The target is a PilZ domain-containing protein from Gammaproteobacteria, possibly a single domain of a longer chain. The binder, a nanobody, covers a site where hydrophobic strand residues lie beside a charged loop. All structures and binding outcomes here are computed, not measured.

Target sequence: MSAPHTQFEDTCEITGIDNDVTVTGEILQFREHEFITAMIDRSARVSLRWNDRAHVYVGTFGGVEFESPGPKAITGPKRLGGAR

Starting nanobody: QVQLQESGGGLVQAGGSLTLSCAVSGLDFSSYIMGWFRQAPGKEREFVAAITGEGRFTYYTDSVKGRFTISRDNAKNTVFLQMNSLKPEDTAVYYCAALDPLNGEIDPKSLGYDYWGQGTQVTVSS

Co-folded model of the target and the binder:
């Protein structure tokens, strides 16, 4: 049995802590449980690093904190032969 | 070519208000962080406020928080600085600036902006 293949969406939700505004970030670079680099609000490039304790990616831009759960996984079971 | 043109400066009494405008051409306006800076005589240029491309995040230097509001109208390629409760220490030349988001890890509060206007004088009398 082959293991499921895991891919991730090109975007993730990124929330500014001070104003609690959530935007969609366009992911530029991603390594699961390490880091995200994303473009937010069409103009700001932010870098987030995985925080093991909080289980989210965290970073700052302009002295303001941002967090993200990261991109959603796109996984599905391997299709088996047809049922009889 | 990129052009940034400030307007709206002038003389105002302490406690008064002014609105600065900056008309921008020659760039994809909604993709730039816009900032306002100021420079008083004999002092270094300092950060005042910044706003991200769609306006969802704003930044202010501590001395203007609660008194100044940055906004933008992307349909008119214009950024604004509403200045309320003005004080004599707000007297300066005010500059608008545009920051290319592809400039890496640029702090929107830094002087590392790519394009600058020529400035507009704001004078606050006591």
């Amino acid at each position: 049995m082959s293991a499921p293949h895991t891919q991730f969406e090109d975007t993730c939700e990124i929330t500014g802590i001070d104003n609690d505004v959530t935007v969609t970030g366009e992911i530029l670079q991603f390594r699961e449980h390490e880091f995200i680099t994303a473009m937010i609000d069409r103009s700001a490039r932010v870098s987030l690093r995985w925080n093991d304790r909080a289980h989210v990616y965290v970073g700052t831009f302009g002295g303001v904190e941002f967090e993200s759960p990261g991109p959603k996984a796109i996984t599905g079971p391997k299709r088996l032969g047809g049922a009889r | 070519q990129v052009q940034l043109q400030e307007s709206g400066g002038g003389l105002v009494q302490a406690g008064g208000s002014l609105t600065l405008s900056c008309a921008v051409s020659g760039l994809d306006f909604s993709s730039y962080i816009m900032g306002w800076f100021r420079q008083a005589p004999g002092k270094e240029r300092e950060f005042v406020a910044a706003i991200t491309g769609e306006g969802r995040f704003t930044y202010y230097t501590d001395s203007v928080k609660g008194r100044f509001t940055i906004s933008r109208d992307n349909a008119k390629n214009t950024v604004f600085l509403q200045m309320n409760s003005l004080k004599p220490e707000d007297t300066a030349v005010y500059y608008c600036a545009a920051l290319d988001p592809l400039n890496g890890e640029i702090d929107p509060k830094s002087l590392g902006y790519d394009y600058w206007g020529q400035g507009t004088q704001v004078t606050v009398s006591s």

Numbering is sequential along each chain and follows no antibody scheme. At the start, the binder's CDR1 meets target Arg42, CDR2 surrounds target Asp41 and reaches the neighboring strands, and CDR3 rests against target Ser43, Phe61 and Gly62.

For Glu54Leu in CDR2 with Ile106Ser in CDR3, predicted binding is higher than the starting design's, and this variant becomes the current lead. Leu54 gives up a salt bridge to target Arg42 but still lies against Asp41 and Arg42 and keeps its backbone hydrogen bond to Asp41. Binder residue 106 stays at the fringe, and binder Arg56 loses contact with target Val23. These contacts do not explain the gain.

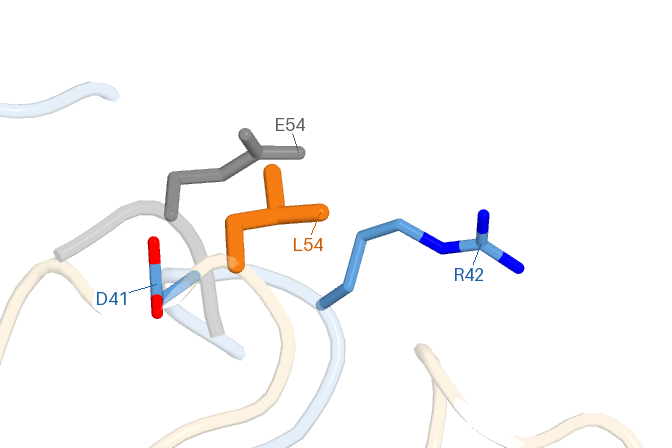
Glu54Leu is shown beside Asp41 and Arg42, with the old side chain gray, the new one orange and target residues blue. Dashes in these pictures mark polar contacts in a single prediction; only those that persist from model to model count as bonds in the text.

The binder with Leu54Ser and Pro101Leu should bind far less avidly than the current lead. No reliable pose emerges. In the lead, CDR3's Pro101 lies against target Met39 and Ser43 and bonds to Arg45 through its backbone. Leucine may alter that loop's shape, or serine may cover too little at position 54.

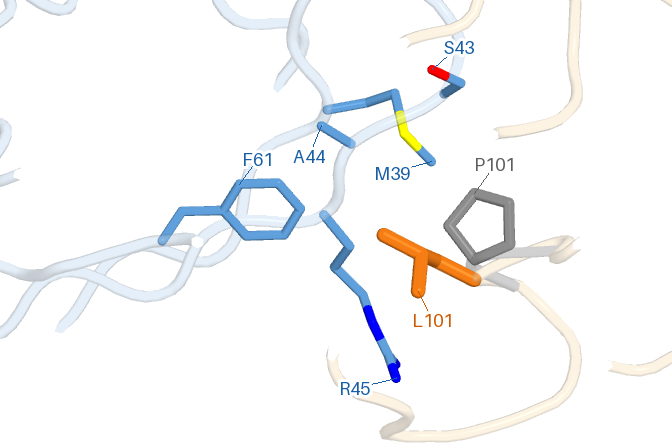
Pro101Leu is laid onto the earlier pose near target Met39, Ser43 and Arg45.

Carrying Ser30Asp in CDR1, the binder forms a predicted interaction that about matches the current lead's, and the swap is not kept. A hydrogen bond to target Arg42 becomes a salt bridge, while binder Lys109 loses its bond to the backbone of target Gly62. Binder Asp28 already pairs with that arginine, so another acid may add little.

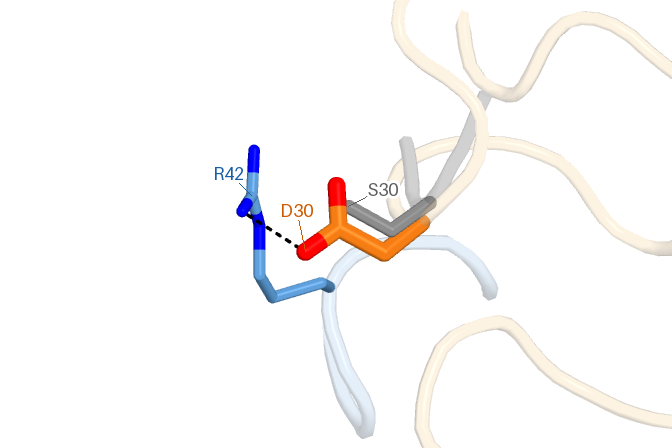
Ser30Asp is shown with target Arg42.

For Thr52Val and Leu54Phe, both in CDR2, computed binding is far lower, with no dependable placement on the target. Valine resembles threonine in shape but lacks the hydroxyl for a hydrogen bond to target Asp41, and phenylalanine may crowd the same loop. Either could be responsible.

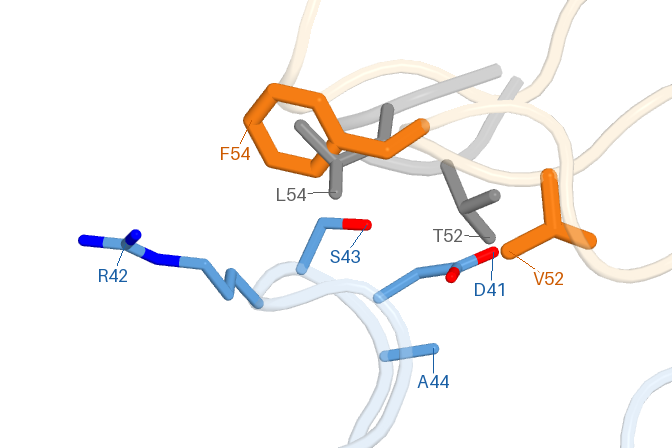
Thr52Val and Leu54Phe appear beside target Asp41, Arg42 and Ser43.

With Gly53Ser in CDR2 and Lys109Val in CDR3, the binder is expected to bind far less avidly than the current lead. Its pose is uncertain. In the lead, Gly53 bonds through its backbone to target Ser43, and Lys109 bonds to the backbone of target Gly62. Serine may not fit where glycine does, and valine's side chain cannot replace the lysine's bond.

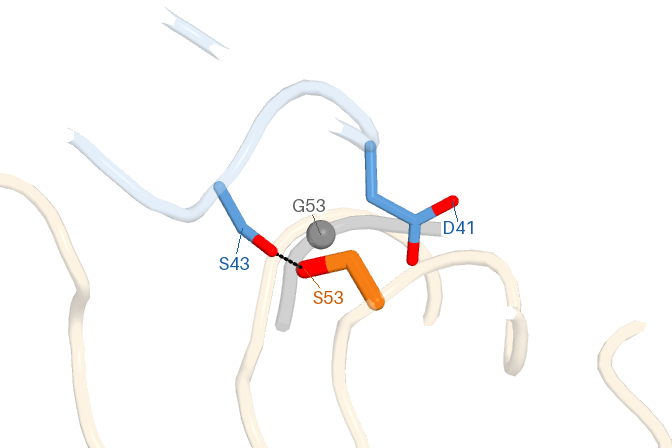
Gly53Ser is shown with target Asp41 and Ser43.

Carrying Pro101Arg and Leu102His in CDR3, the binder forms a far weaker predicted interaction than the current lead. It finds no convincing pose. Both original residues touch target Met39, and polar replacements may suit that methionine poorly. The arginine would also bring positive charge near target Arg45.

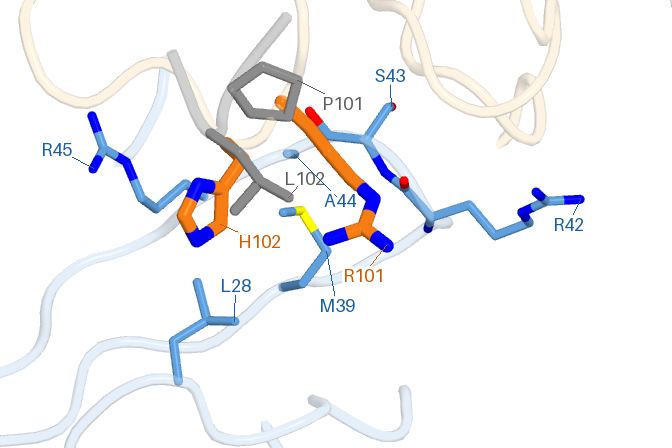
Pro101Arg and Leu102His are laid onto the earlier pose near target Met39 and Arg45.

For Thr52Asn alone, modelled binding is lower. Asparagine still touches target Asp41 but no longer hydrogen bonds to it, and the backbone bond from binder Leu54 to that aspartate goes too. Polarity alone seems insufficient here: threonine's short reach probably places its hydroxyl where the loop needs it.

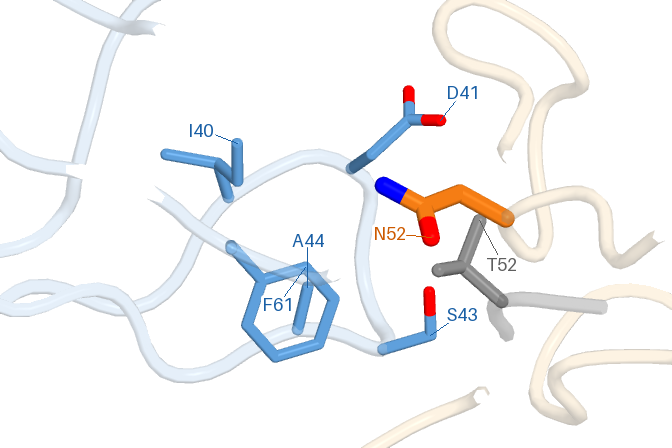
Thr52Asn appears among target Ile40, Asp41 and Ser43.

The binder with Gly53Leu is predicted to bind far less avidly than the current lead. This single swap leaves no trustworthy pose. Glycine probably lets the backbone approach target Ser43, through its small size or its freedom to turn, which would also fit the earlier variant containing Gly53Ser.

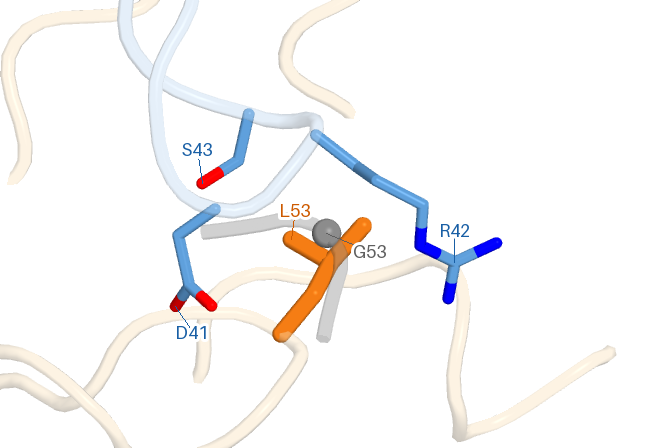
Gly53Leu is shown with target Asp41, Arg42 and Ser43.

Carrying Ile33Glu in CDR1 and Phe57Tyr in CDR2, the binder forms a weaker computed interaction than the current lead, in a different pose. Ile33 lies against target Ser43, Ala44 and Phe61, whereas Glu33 pairs with target Arg45. Binder residue 57 leaves target Val23, Ile40, Asp41 and Phe66 for Glu26, Leu28 and Met39, hydrogen bonding to the glutamate. A charge at a largely nonpolar contact may drive the move.

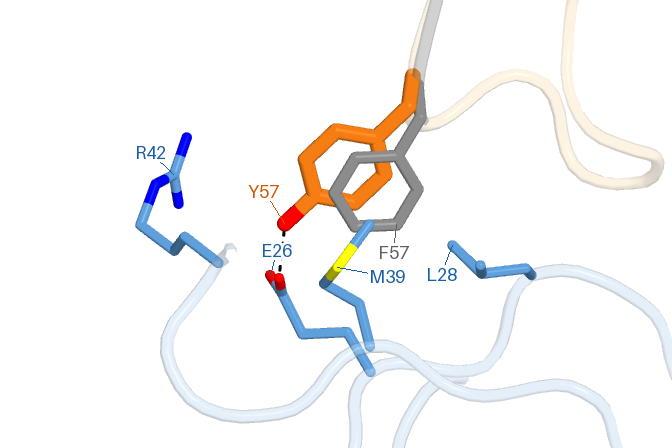
Phe57Tyr appears near target Glu26, Leu28 and Met39, with the old binder laid onto the new pose.

For Asp28Asn in CDR1 with Phe57Glu, predicted binding is far lower, and the pose is unresolved. Asparagine lacks the charge for the salt bridge to target Arg42. Glutamate would put an acid against target Val23, Ile40 and Phe66, next to the like-charged Asp41. Both swaps plausibly hurt.

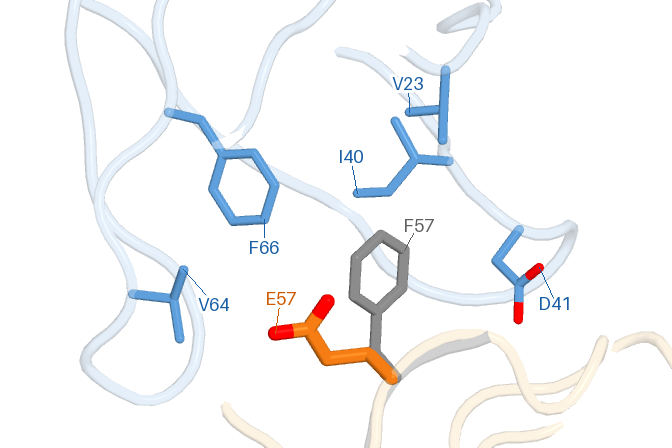
Phe57Glu is laid onto the earlier pose near target Val23, Ile40, Asp41 and Phe66.

The binder with Phe57Tyr and Ser106Asn is expected to bind about as avidly as the current lead, which stays in place. Tyr57 keeps target Ile40, Asp41 and Phe66 but loses Val23. Where Ser106 only grazes target Arg45 and Phe61, Asn106 settles against both and bonds to the Arg45 backbone. Binder Ile33 loses target Ala44. Gains and losses may cancel, and tyrosine at 57 evidently need not displace the binder.

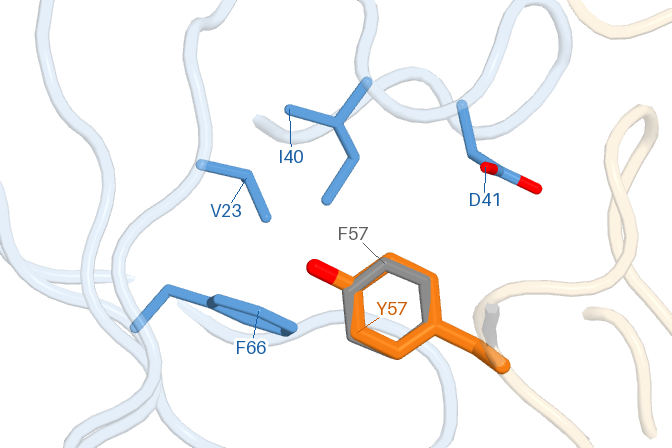
Phe57Tyr is shown with target Val23, Ile40, Asp41 and Phe66.

Carrying Pro101Val and Gly104Met in CDR3, the binder forms a modelled interaction that roughly equals the current lead's, and neither swap is kept. Valine preserves proline's contacts with target Met39 and Ser43, while methionine only brushes Arg45. Both positions lose their backbone bonds to that arginine, and binder Arg56 regains target Val23. Proline itself therefore seems dispensable.

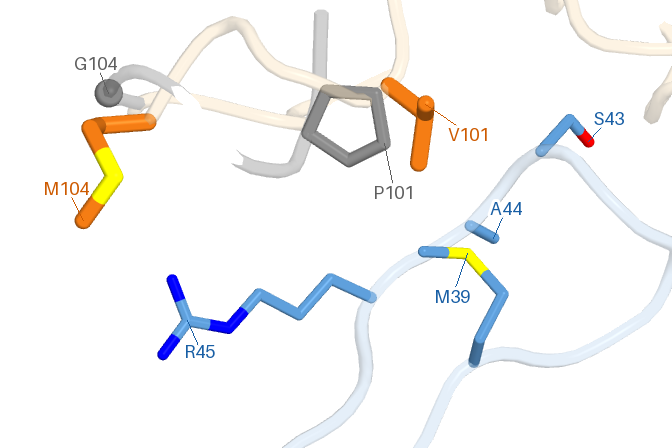
Pro101Val and Gly104Met appear beside target Met39, Ser43 and Arg45.

For Tyr59Phe in CDR2, predicted binding is far higher, and this variant becomes the current lead. The ring still sits against target Phe61, Gly62 and Val64, having lost only its hydroxyl. Binder Arg56 gains a backbone bond to target Asn19 and contact with Val23. This nonpolar patch probably prefers a ring with no polar group to bury, which may let CDR2 seat more closely.

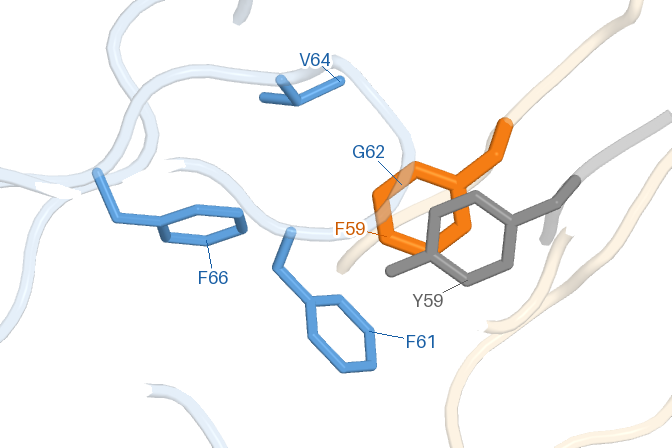
Tyr59Phe is shown with target Phe61, Gly62, Val64 and Phe66.

The binder with Arg56His in CDR2 and Glu105Gly in CDR3 is predicted to bind more avidly than the current lead, and replaces it. Histidine keeps arginine's contacts with target Asn19, Val21, Val23 and Asp41 and adds a side-chain hydrogen bond to Asp41. Gly105 stays peripheral, but its neighbor Gly104 now bonds backbone to backbone with target Arg45. The new bonds may outweigh the packing lost by binder Phe57 on target Asp41 and by binder Pro101 on target Met39 and Ser43. Neither swap can be credited alone.

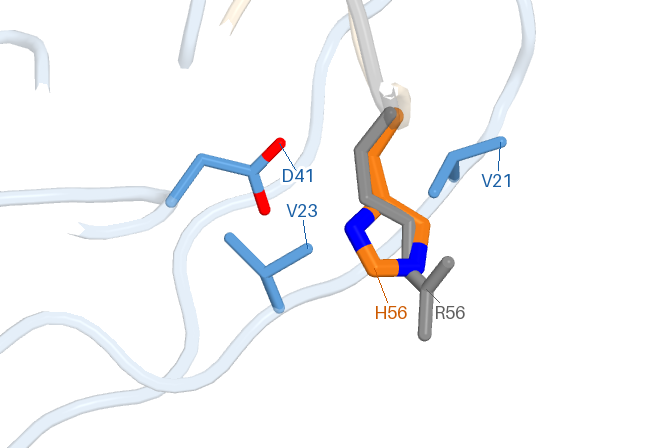
Arg56His appears beside target Val21, Val23 and Asp41.

Carrying Asp28Ser and Ile33Phe, the binder forms a far weaker computed interaction than the current lead. Ser28 loses the salt bridge to target Arg42 and makes no lasting contact. Phe33 keeps target Ala44 and Phe61 but loses Ser43, and the backbone pairing of binder Gly104 with target Arg45 disappears. Lost charge and added bulk may both contribute.

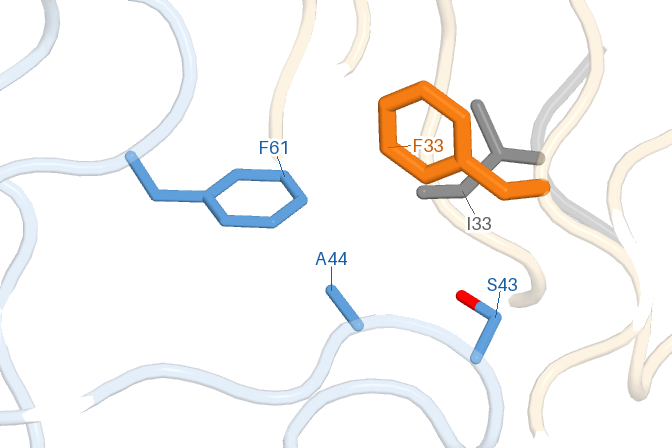
Ile33Phe is shown with target Ser43, Ala44 and Phe61.

For Ile33Phe with Ser106Val, predicted binding is lower. Phe33 touches the same target residues as isoleucine, and Val106, like serine, only skims target Phe61. However, binder Leu54 loses its backbone bond to target Asp41, perhaps because the larger ring nudges CDR2. The milder drop suggests that Asp28Ser adds to the previous variant's loss.

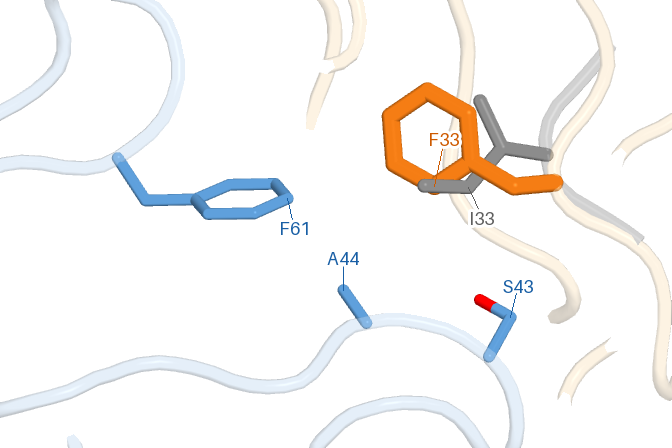
Ile33Phe appears in this variant beside target Ser43, Ala44 and Phe61.

The binder with Leu54Asn and Gly105Tyr is expected to bind less avidly than the current lead. Asn54 holds on to target Asp41 but loses leucine's contact with Arg42, and Tyr105 gives up glycine's faint touch on target Arg45 and Phe61. Leucine may better suit the nonpolar stem of Arg42, or tyrosine may restrict CDR3.

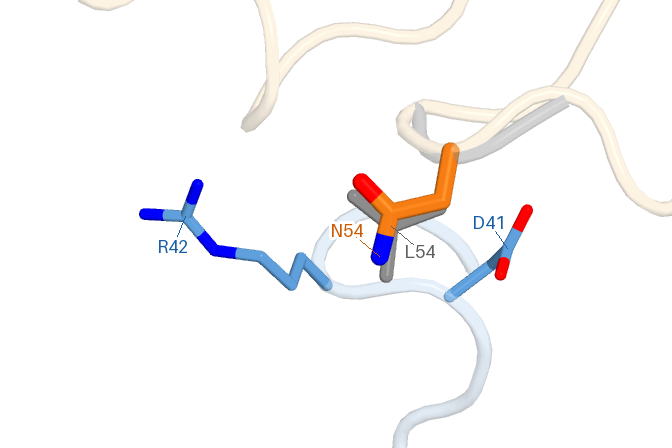
Leu54Asn is shown with target Asp41 and Arg42.

The best design overall carries Glu54Leu, Arg56His, Tyr59Phe, Glu105Gly and Ile106Ser. Its predicted binding is far stronger than the starting design's, and its interface is modelled with confidence.

Final sequence: QVQLQESGGGLVQAGGSLTLSCAVSGLDFSSYIMGWFRQAPGKEREFVAAITGLGHFTFYTDSVKGRFTISRDNAKNTVFLQMNSLKPEDTAVYYCAALDPLNGGSDPKSLGYDYWGQGTQVTVSS

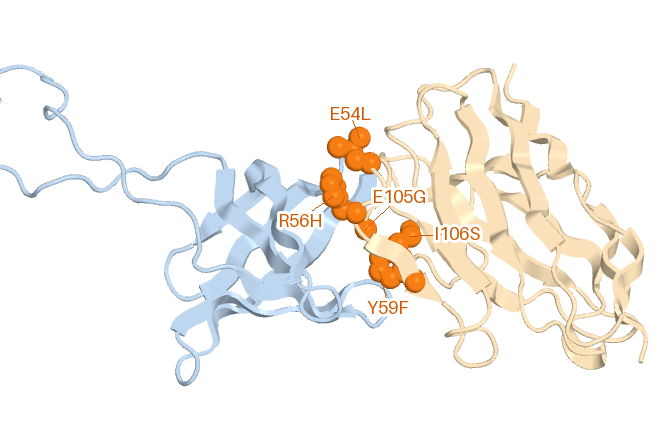
The final complex shows the target in pale blue and the binder in pale orange, with side chains that differ from the start as orange spheres.

The predictions favor a binder whose CDR2 grips target Asp41 and covers the hydrophobic strands beside it. That means a threonine hydroxyl at binder position 52, glycine at 53, and backbone bonds from 54 to 56, where leucine at 54 and histidine at 56 each belong to a favorable pair of swaps. Binder positions 57 and 59 suit aromatic rings, and Phe59 against target Phe61 and Val64 is the clearest single gain. In CDR1, the predictions favor an acid at 28 for target Arg42 and isoleucine at 33. CDR3 meets target Arg45 through its backbone and tolerates some variation, with small residues at 104 to 106 in the best design.

The predictions argue most directly against a bulky side chain at binder position 53 and against losing the hydrogen bond at 52. On the less certain evidence of paired swaps, they also disfavor acids at 33 or 57, a ring at 33, a neutral residue at 28, small polar residues at 54, and arginine with histidine at 101 and 102.